Minibinder variants against the bacterial ribonuclease VapC

This site on VapC mixes aromatic and aliphatic side chains with charged and polar ones across a mostly helical surface. A binder has to cover the greasy parts without stripping water from polar groups and leaving them unpaired.

Target sequence: MILCDTNILIEFYRGRADVIETLSAVGVSGLAVSVITVGELYFGARDKREMKTLRENLSLLRQLPIDKEISRLHLELLEKYSLSHRLNIPDALIAATALHYSIPLYTLNVKDFHYISGLDLYK

Starting binder, 79 residues: SLINFNRALEELAAAGAGKYDIGRFVLLVLAADQGIDPAETIASLRRLVRSMEESGDPPDAVAAMRRLSDRLIDLIRRQ

This is the structural model for those sequences.
Amino acid sequence: MILCDTNILIEFYRGRADVIETLSAVGVSGLAVSVITVGELYFGARDKREMKTLRENLSLLRQLPIDKEISRLHLELLEKYSLSHRLNIPDALIAATALHYSIPLYTLNVKDFHYISGLDLYK
Amino acid sequence: SLINFNRALEELAAAGAGKYDIGRFVLLVLAADQGIDPAETIASLRRLVRSMEESGDPPDAVAAMRRLSDRLIDLIRRQ
């Protein structure tokens, strides 16, 4: 199972061939998203039709909630990396989710995550 | 894959299908390729076409999605 960050889904919807090929090789049952990514995609929706279609699309993926342990862990990540690497809250929550479930993070922004200890990036 | 993604993407986009409807179709092809819950995959394809009809999407987009969905349904049933 891999955790897809928000930009992976944005580029998937743009039709980016290398992203589609990677997601196809993993298979839909191996795809997860944080509820933060769901929220970010909803925030970008322009009307009710896009919102409804997004909801239905994302229902095909495993949606990982923010529980007490992920909440605690993201604060630890922010304390450790916010000043040194400018780790932001959405990225800290996504990284904490990947760490908590022990799954690799699939991202196009390797520089934003590579410094996080114990985080595996899906290549 | 049961469906050629590049050809399907080009056809649906040219017919005026929205990116989220195209994305949903691609995700349903991936579910079909894995054999995940074939009955639900078929139902989801039919709901996708119905949703586009109810939204008043361009007739060419609805027709293209229906044709590709029907082809995928036939391929699922032959598995």

All structures and effects on binding described here come from computation, not experiment. Each candidate is an edited copy of the template, the best binder so far, and is compared with it.

1. D21Q+G23W changes two positions in binder helix 2. Asp21 forms a salt bridge with target Arg49, and Gly23 grazes target Phe12, Tyr13 and Asn57. The pair appears to impair predicted binding severely. No reliable bound arrangement emerges. Crowding by tryptophan, loss of the charge pair, or both could be responsible.

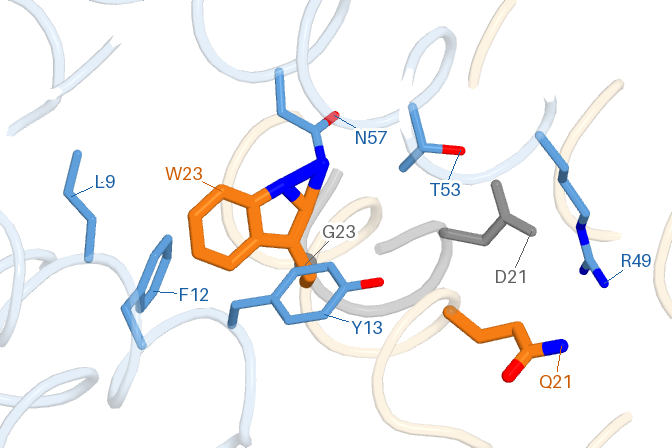
D21Q+G23W near target Phe12, Tyr13, Arg49 and Asn57, with old side chains gray, new ones orange and target residues blue. Only one of the repeated predictions is pictured each time, with dashes for its possible hydrogen bonds; the discussion ignores those that don't recur across predictions.

2. L27V shortens a helix 2 leucine that rests against target Phe12, Asn57 and Leu60. Put simply, the binder is predicted to stick far less tightly. Its placement becomes uncertain. Valine is still hydrophobic, but probably cannot reach across this patch.

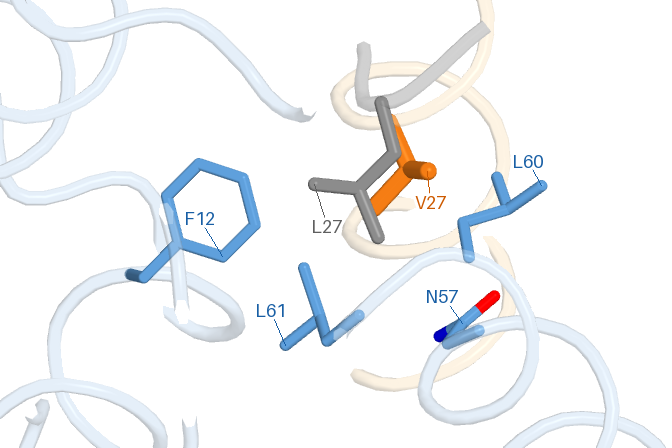
L27V beside target Phe12, Asn57, Leu60 and Leu61.

3. Y20T replaces a helix 2 tyrosine that contacts target Tyr13, Glu50, Thr53 and Leu54 while its backbone hydrogen-bonds to target Asn57. What the edit does to computed binding is weaken it greatly. No dependable complex results, plausibly because threonine covers much less surface than the ring.

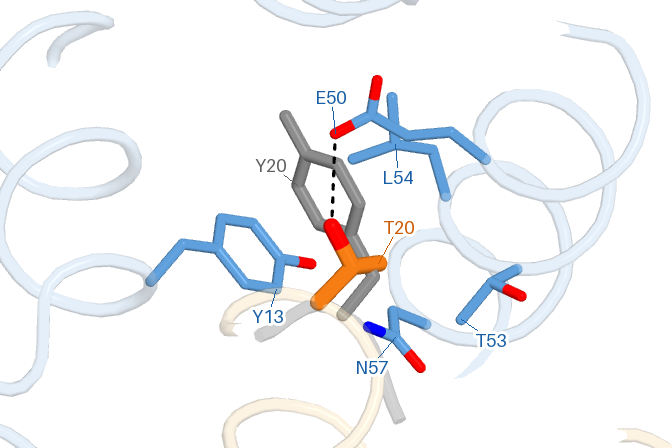
Y20T among target Tyr13, Glu50, Thr53 and Leu54.

4. L30T alters a helix 2 leucine lying against target Ser24. The predicted binding call is essentially no change, and the template stays. Thr30 touches target Ser24 and Gly27 and hydrogen-bonds to the backbone of target Val28. Losses elsewhere, including binder Leu27's contact with target Asn57, may cancel these additions.

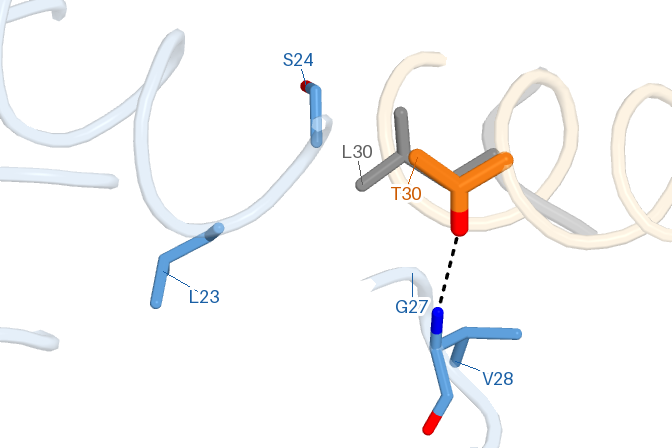
L30T near target Ser24, Gly27 and Val28.

5. Y20I puts isoleucine in place of the ring lodged among target Tyr13, Glu50, Thr53 and Leu54. It appears to impair modelled binding sharply. The binder cannot be placed with confidence, suggesting that hydrophobicity alone does not replace tyrosine's shape.

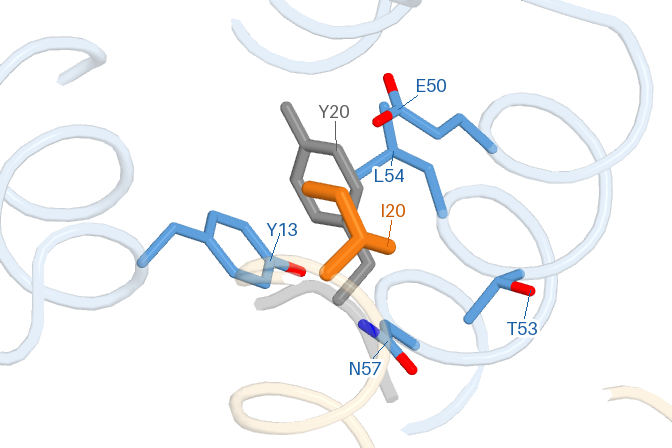
Y20I with target Tyr13, Glu50, Thr53 and Leu54.

6. M52Y enlarges a helix 3 residue that only brushes target Arg49. Put simply, the binder is expected to stick less tightly. Tyr52 finds no lasting target contact, binder Asp57 loses its salt bridge to Arg49, and binder Lys19 comes near the like-charged target Arg46. The harm is probably indirect.

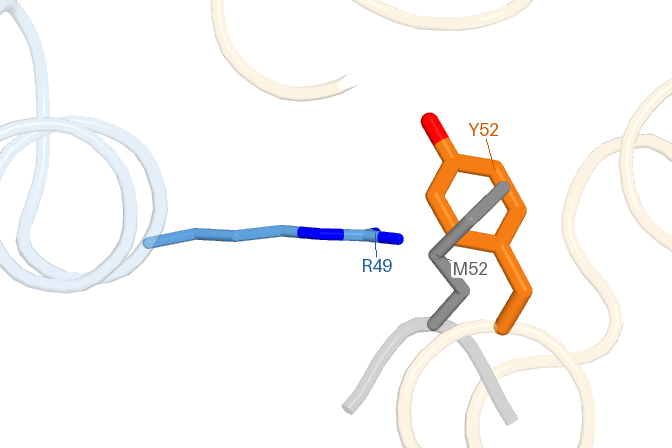
M52Y beside target Arg49.

7. L9S trims a helix 1 leucine in marginal contact with target Ile20. What it does to predicted binding is leave it about as is, and the edit is not kept. Ser9 makes no persistent target contact, but there was apparently little to lose.

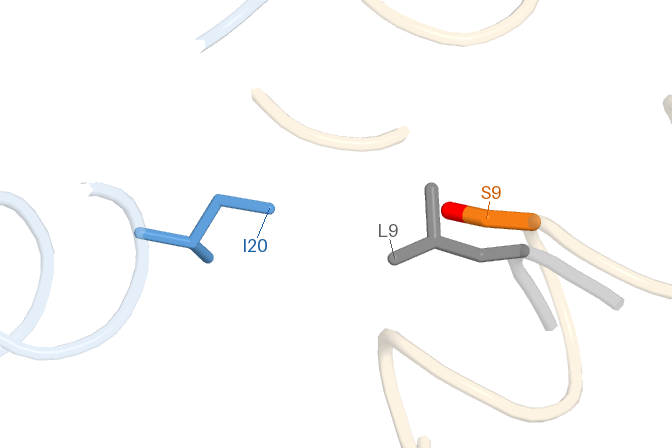
L9S near target Ile20.

8. D21E+L27V lengthens the acid paired with target Arg49 and shortens the leucine on target Phe12, Asn57 and Leu60. The computed binding call is a large loss. No trustworthy pose remains. L27V does similar damage alone, so Glu21 cannot be judged.

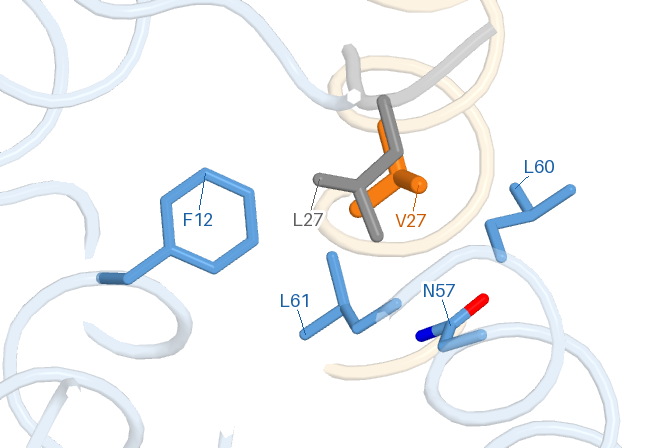
L27V facing target Phe12, Asn57, Leu60 and Leu61.

9. K19V+S51E replaces a helix 2 lysine lying on target Tyr13 and a helix 3 serine just reaching target Arg49. The pair appears to impair predicted binding heavily. The bound geometry is unresolved, so contacts offer no explanation, and neither edit can be singled out.

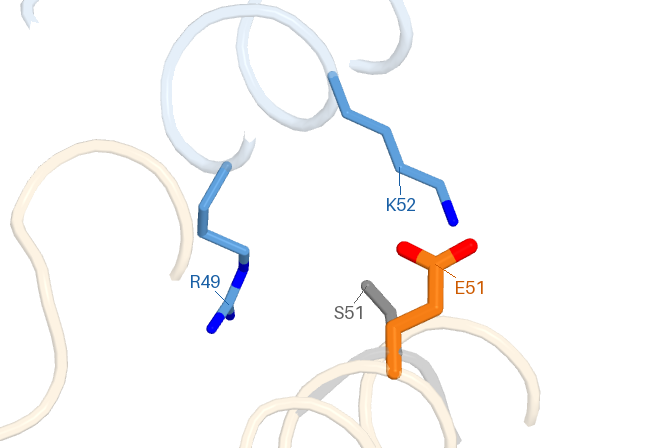
S51E near target Arg49 and Lys52.

10. Y20N substitutes a small amide for the ring that meets target Tyr13, Glu50, Thr53 and Leu54. Put simply, the modelled binder sticks much less tightly. It has no convincing docked position. Like threonine and isoleucine, asparagine presumably cannot fill the ring's space.

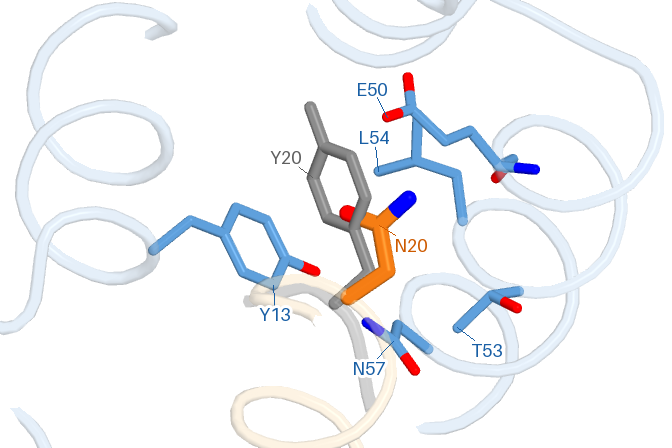
Y20N laid onto the template's pose, with target Tyr13, Glu50, Thr53 and Leu54.

11. L30M exchanges the leucine on target Ser24 for an unbranched side chain. What it does to predicted binding is strengthen it greatly, and this candidate becomes the template. Met30 reaches target Leu23 as well as Ser24, and binder Phe5 also meets Ser24. That Phe5 contact appears with L30T too, without benefit, so methionine's longer, flexible reach is the likelier cause.

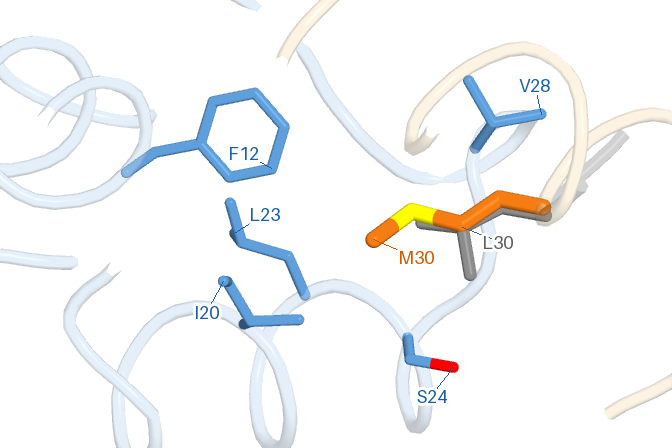
L30M among target Phe12, Ile20, Leu23, Ser24 and Val28.

12. L28F enlarges a helix 2 leucine that only skims target Leu60 in this template. The modelled binding call is a large loss. Phe28 does settle against Leu60, so the contacts leave the result unexplained.

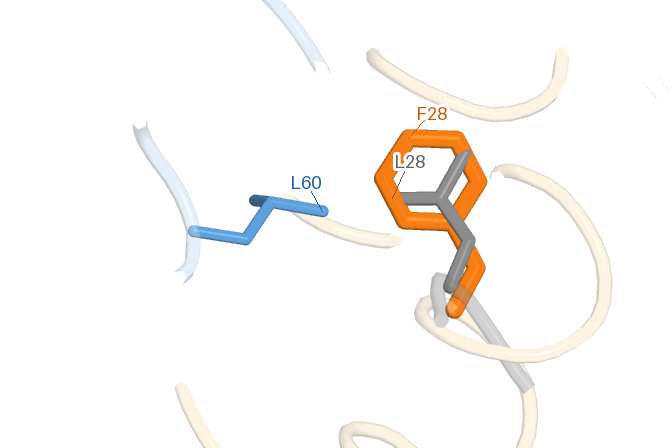
L28F beside target Leu60.

13. Y20Q+S55D changes the tyrosine on target Tyr13, Glu50, Thr53 and Leu54, and a helix 3 serine hydrogen-bonded to target Arg49. The pair appears to impair computed binding severely. Asp55 gains a salt bridge to Arg49, but binder positions 19 and 20 both lose Tyr13. The other Tyr20 variants point to the missing ring, though these edits are not separated.

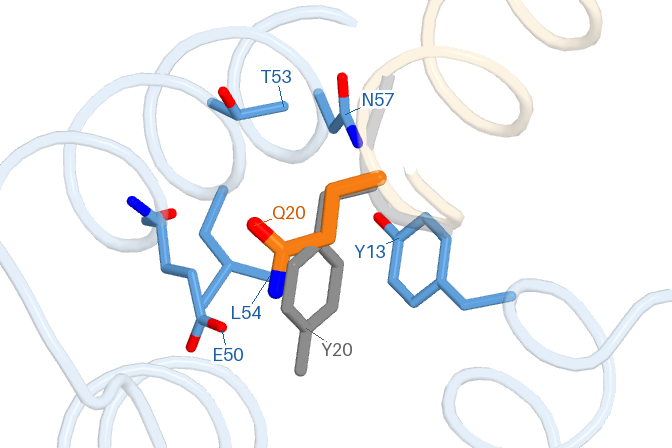
Y20Q with target Tyr13, Glu50, Thr53 and Leu54.

14. F5L+L9V shrinks two helix 1 residues: Phe5 rests on target Ile20 and Ser24, and Leu9 grazes target Gly15 and Ile20. Put simply, the binder is predicted to stick more tightly, and both edits join the template. Leu5 keeps Ile20, while Val9 remains peripheral. Binder Asn6 now touches target Ala17 and hydrogen-bonds to target Glu21, and binder Met30 adds target Gly27. Together, the smaller side chains may let the helix sit closer.

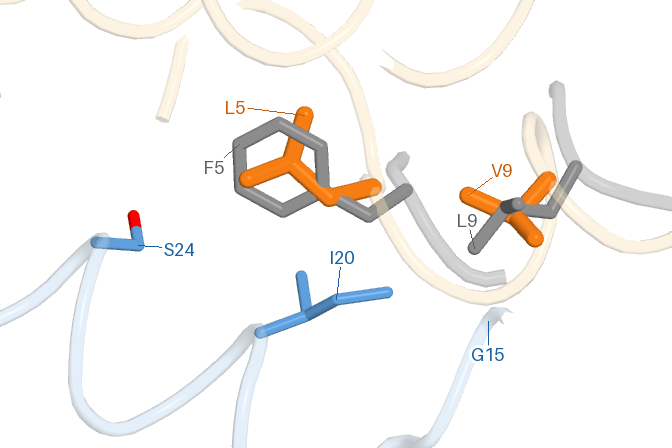
F5L+L9V near target Gly15, Ile20 and Ser24.

15. K19T shortens the lysine lying along target Tyr13. What it does to expected binding is weaken it greatly. Thr19 hardly reaches the ring, suggesting that lysine's long hydrocarbon stem supplies useful packing. The result for K19V+S51E is consistent with this.

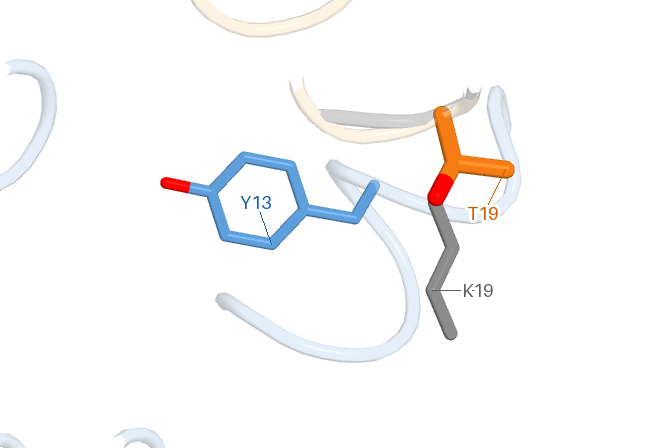
K19T beside target Tyr13.

16. R24Y replaces a helix 2 arginine that contacts target Glu56 and Asn57, forming a salt bridge with the former. The predicted binding call is a gain, and the edit enters the template. Tyr24 keeps both neighbors, adds target Leu60 and hydrogen-bonds through its backbone to Asn57. Binder Leu28 also closes onto Leu60. Broader packing seems to outweigh the lost charge pair.

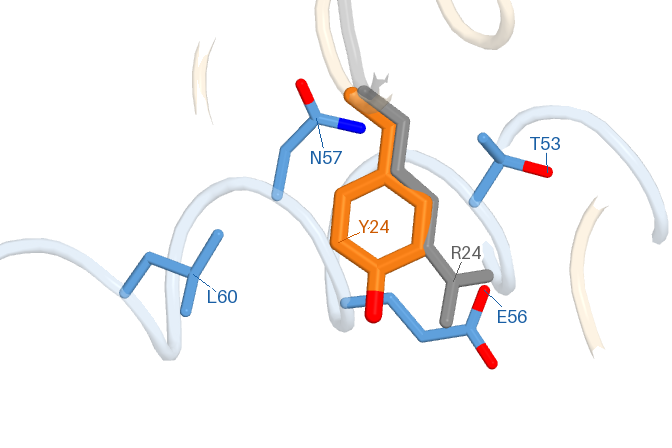
R24Y with target Thr53, Glu56, Asn57 and Leu60.

17. G23A adds a methyl group where the binder lightly touches target Phe12, Tyr13 and Asn57. It appears to impair modelled binding. Ala23 presses on both aromatic rings, but may thereby hold helix 2 away from the target. Tight space would also fit the result for D21Q+G23W.

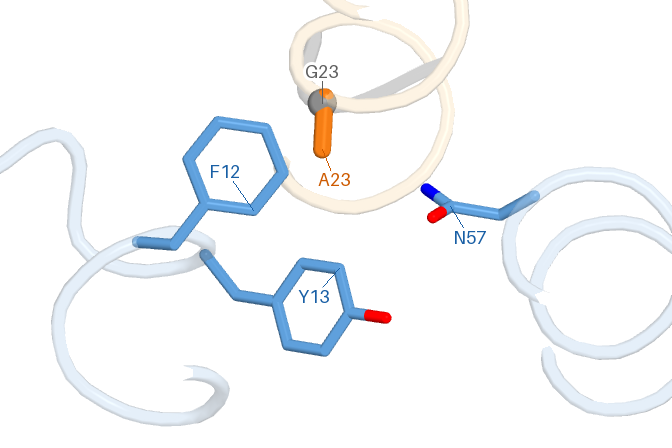
G23A facing target Phe12, Tyr13 and Asn57.

18. V9N puts an amide in place of the valine skirting target Gly15 and Ile20. Put simply, the binder is computed to stick far less tightly. No reliable pose is available to explain this. Serine is tolerated here in an earlier template, so asparagine's poor fit to helices or the changed surroundings may matter more than polarity.

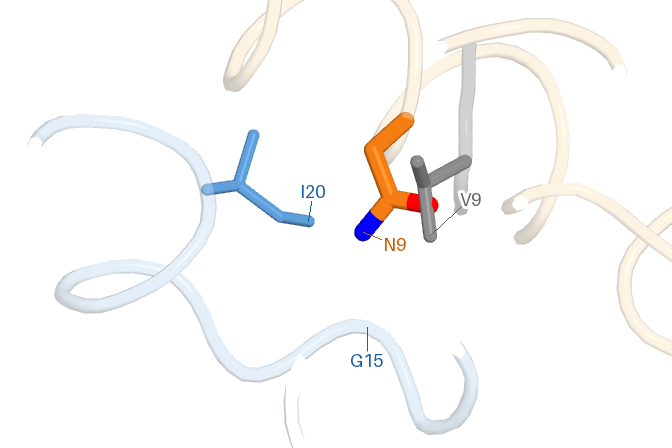
V9N near target Gly15 and Ile20.

19. Y20R+A31Y changes the tyrosine on target Tyr13, Glu50, Thr53 and Leu54, and a helix 2 alanine that brushes target Val28. What the pair does to predicted binding is weaken it greatly. Arg20 loses Leu54. Tyr31 meets target Val28 and Leu60, but binder Gln34 loses its hydrogen bond to the Val28 backbone. Either edit could be responsible.

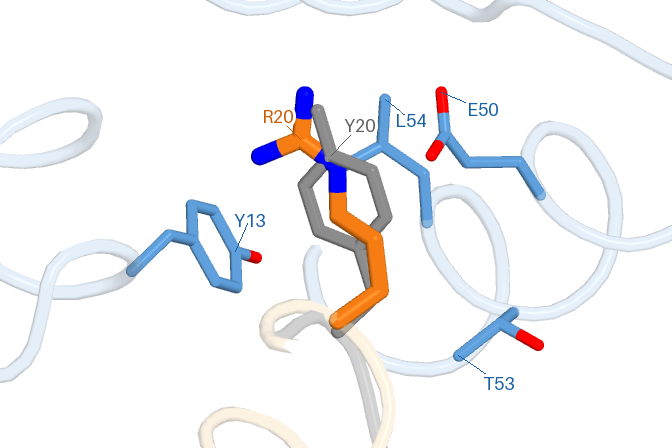
Y20R among target Tyr13, Glu50, Thr53 and Leu54.

The best design is candidate 16, carrying F5L+L9V+R24Y+L30M. Its predicted binding is far better than that of the starting binder, and its interface is modelled with confidence.

Final sequence: SLINLNRAVEELAAAGAGKYDIGYFVLLVMAADQGIDPAETIASLRRLVRSMEESGDPPDAVAAMRRLSDRLIDLIRRQ

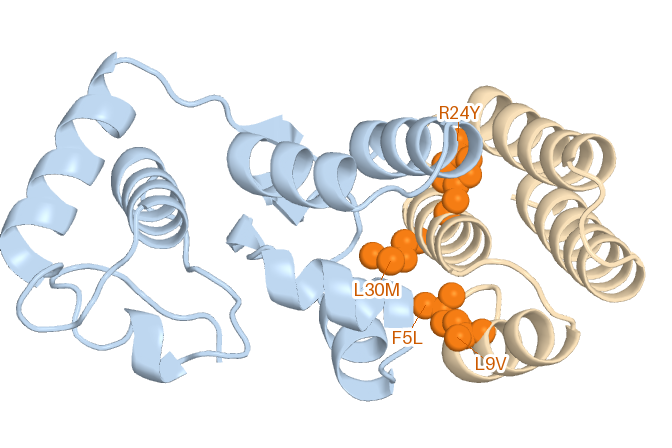
The final complex, with the target pale blue, the binder pale orange and side chains that differ from the start as orange spheres.

The predictions favor an interface carried by binder helix 2. It needs the ring of Tyr20 against target Tyr13 and Leu54, the long Lys19 side chain beside it, and the full reach of Leu27 toward target Phe12 and Leu60. Glycine suits the close approach at binder position 23, tyrosine at 24 extends packing to target Leu60, and methionine at 30 reaches target Leu23. On helix 1, the smaller Leu5 and Val9 are favored as a pair.

Polar contacts line the edges of the final model, although their separate contributions are untested. Binder Asp21, Ser51, Ser55 and Asp57 surround target Arg49, binder Gln34 hydrogen-bonds to target Val28 and Ser29, and binder Asn6 pairs with target Glu21.

The predictions argue against replacing binder Tyr20, shortening binder positions 19 or 27, adding bulk at 23, 28 or 52, and putting asparagine at 9.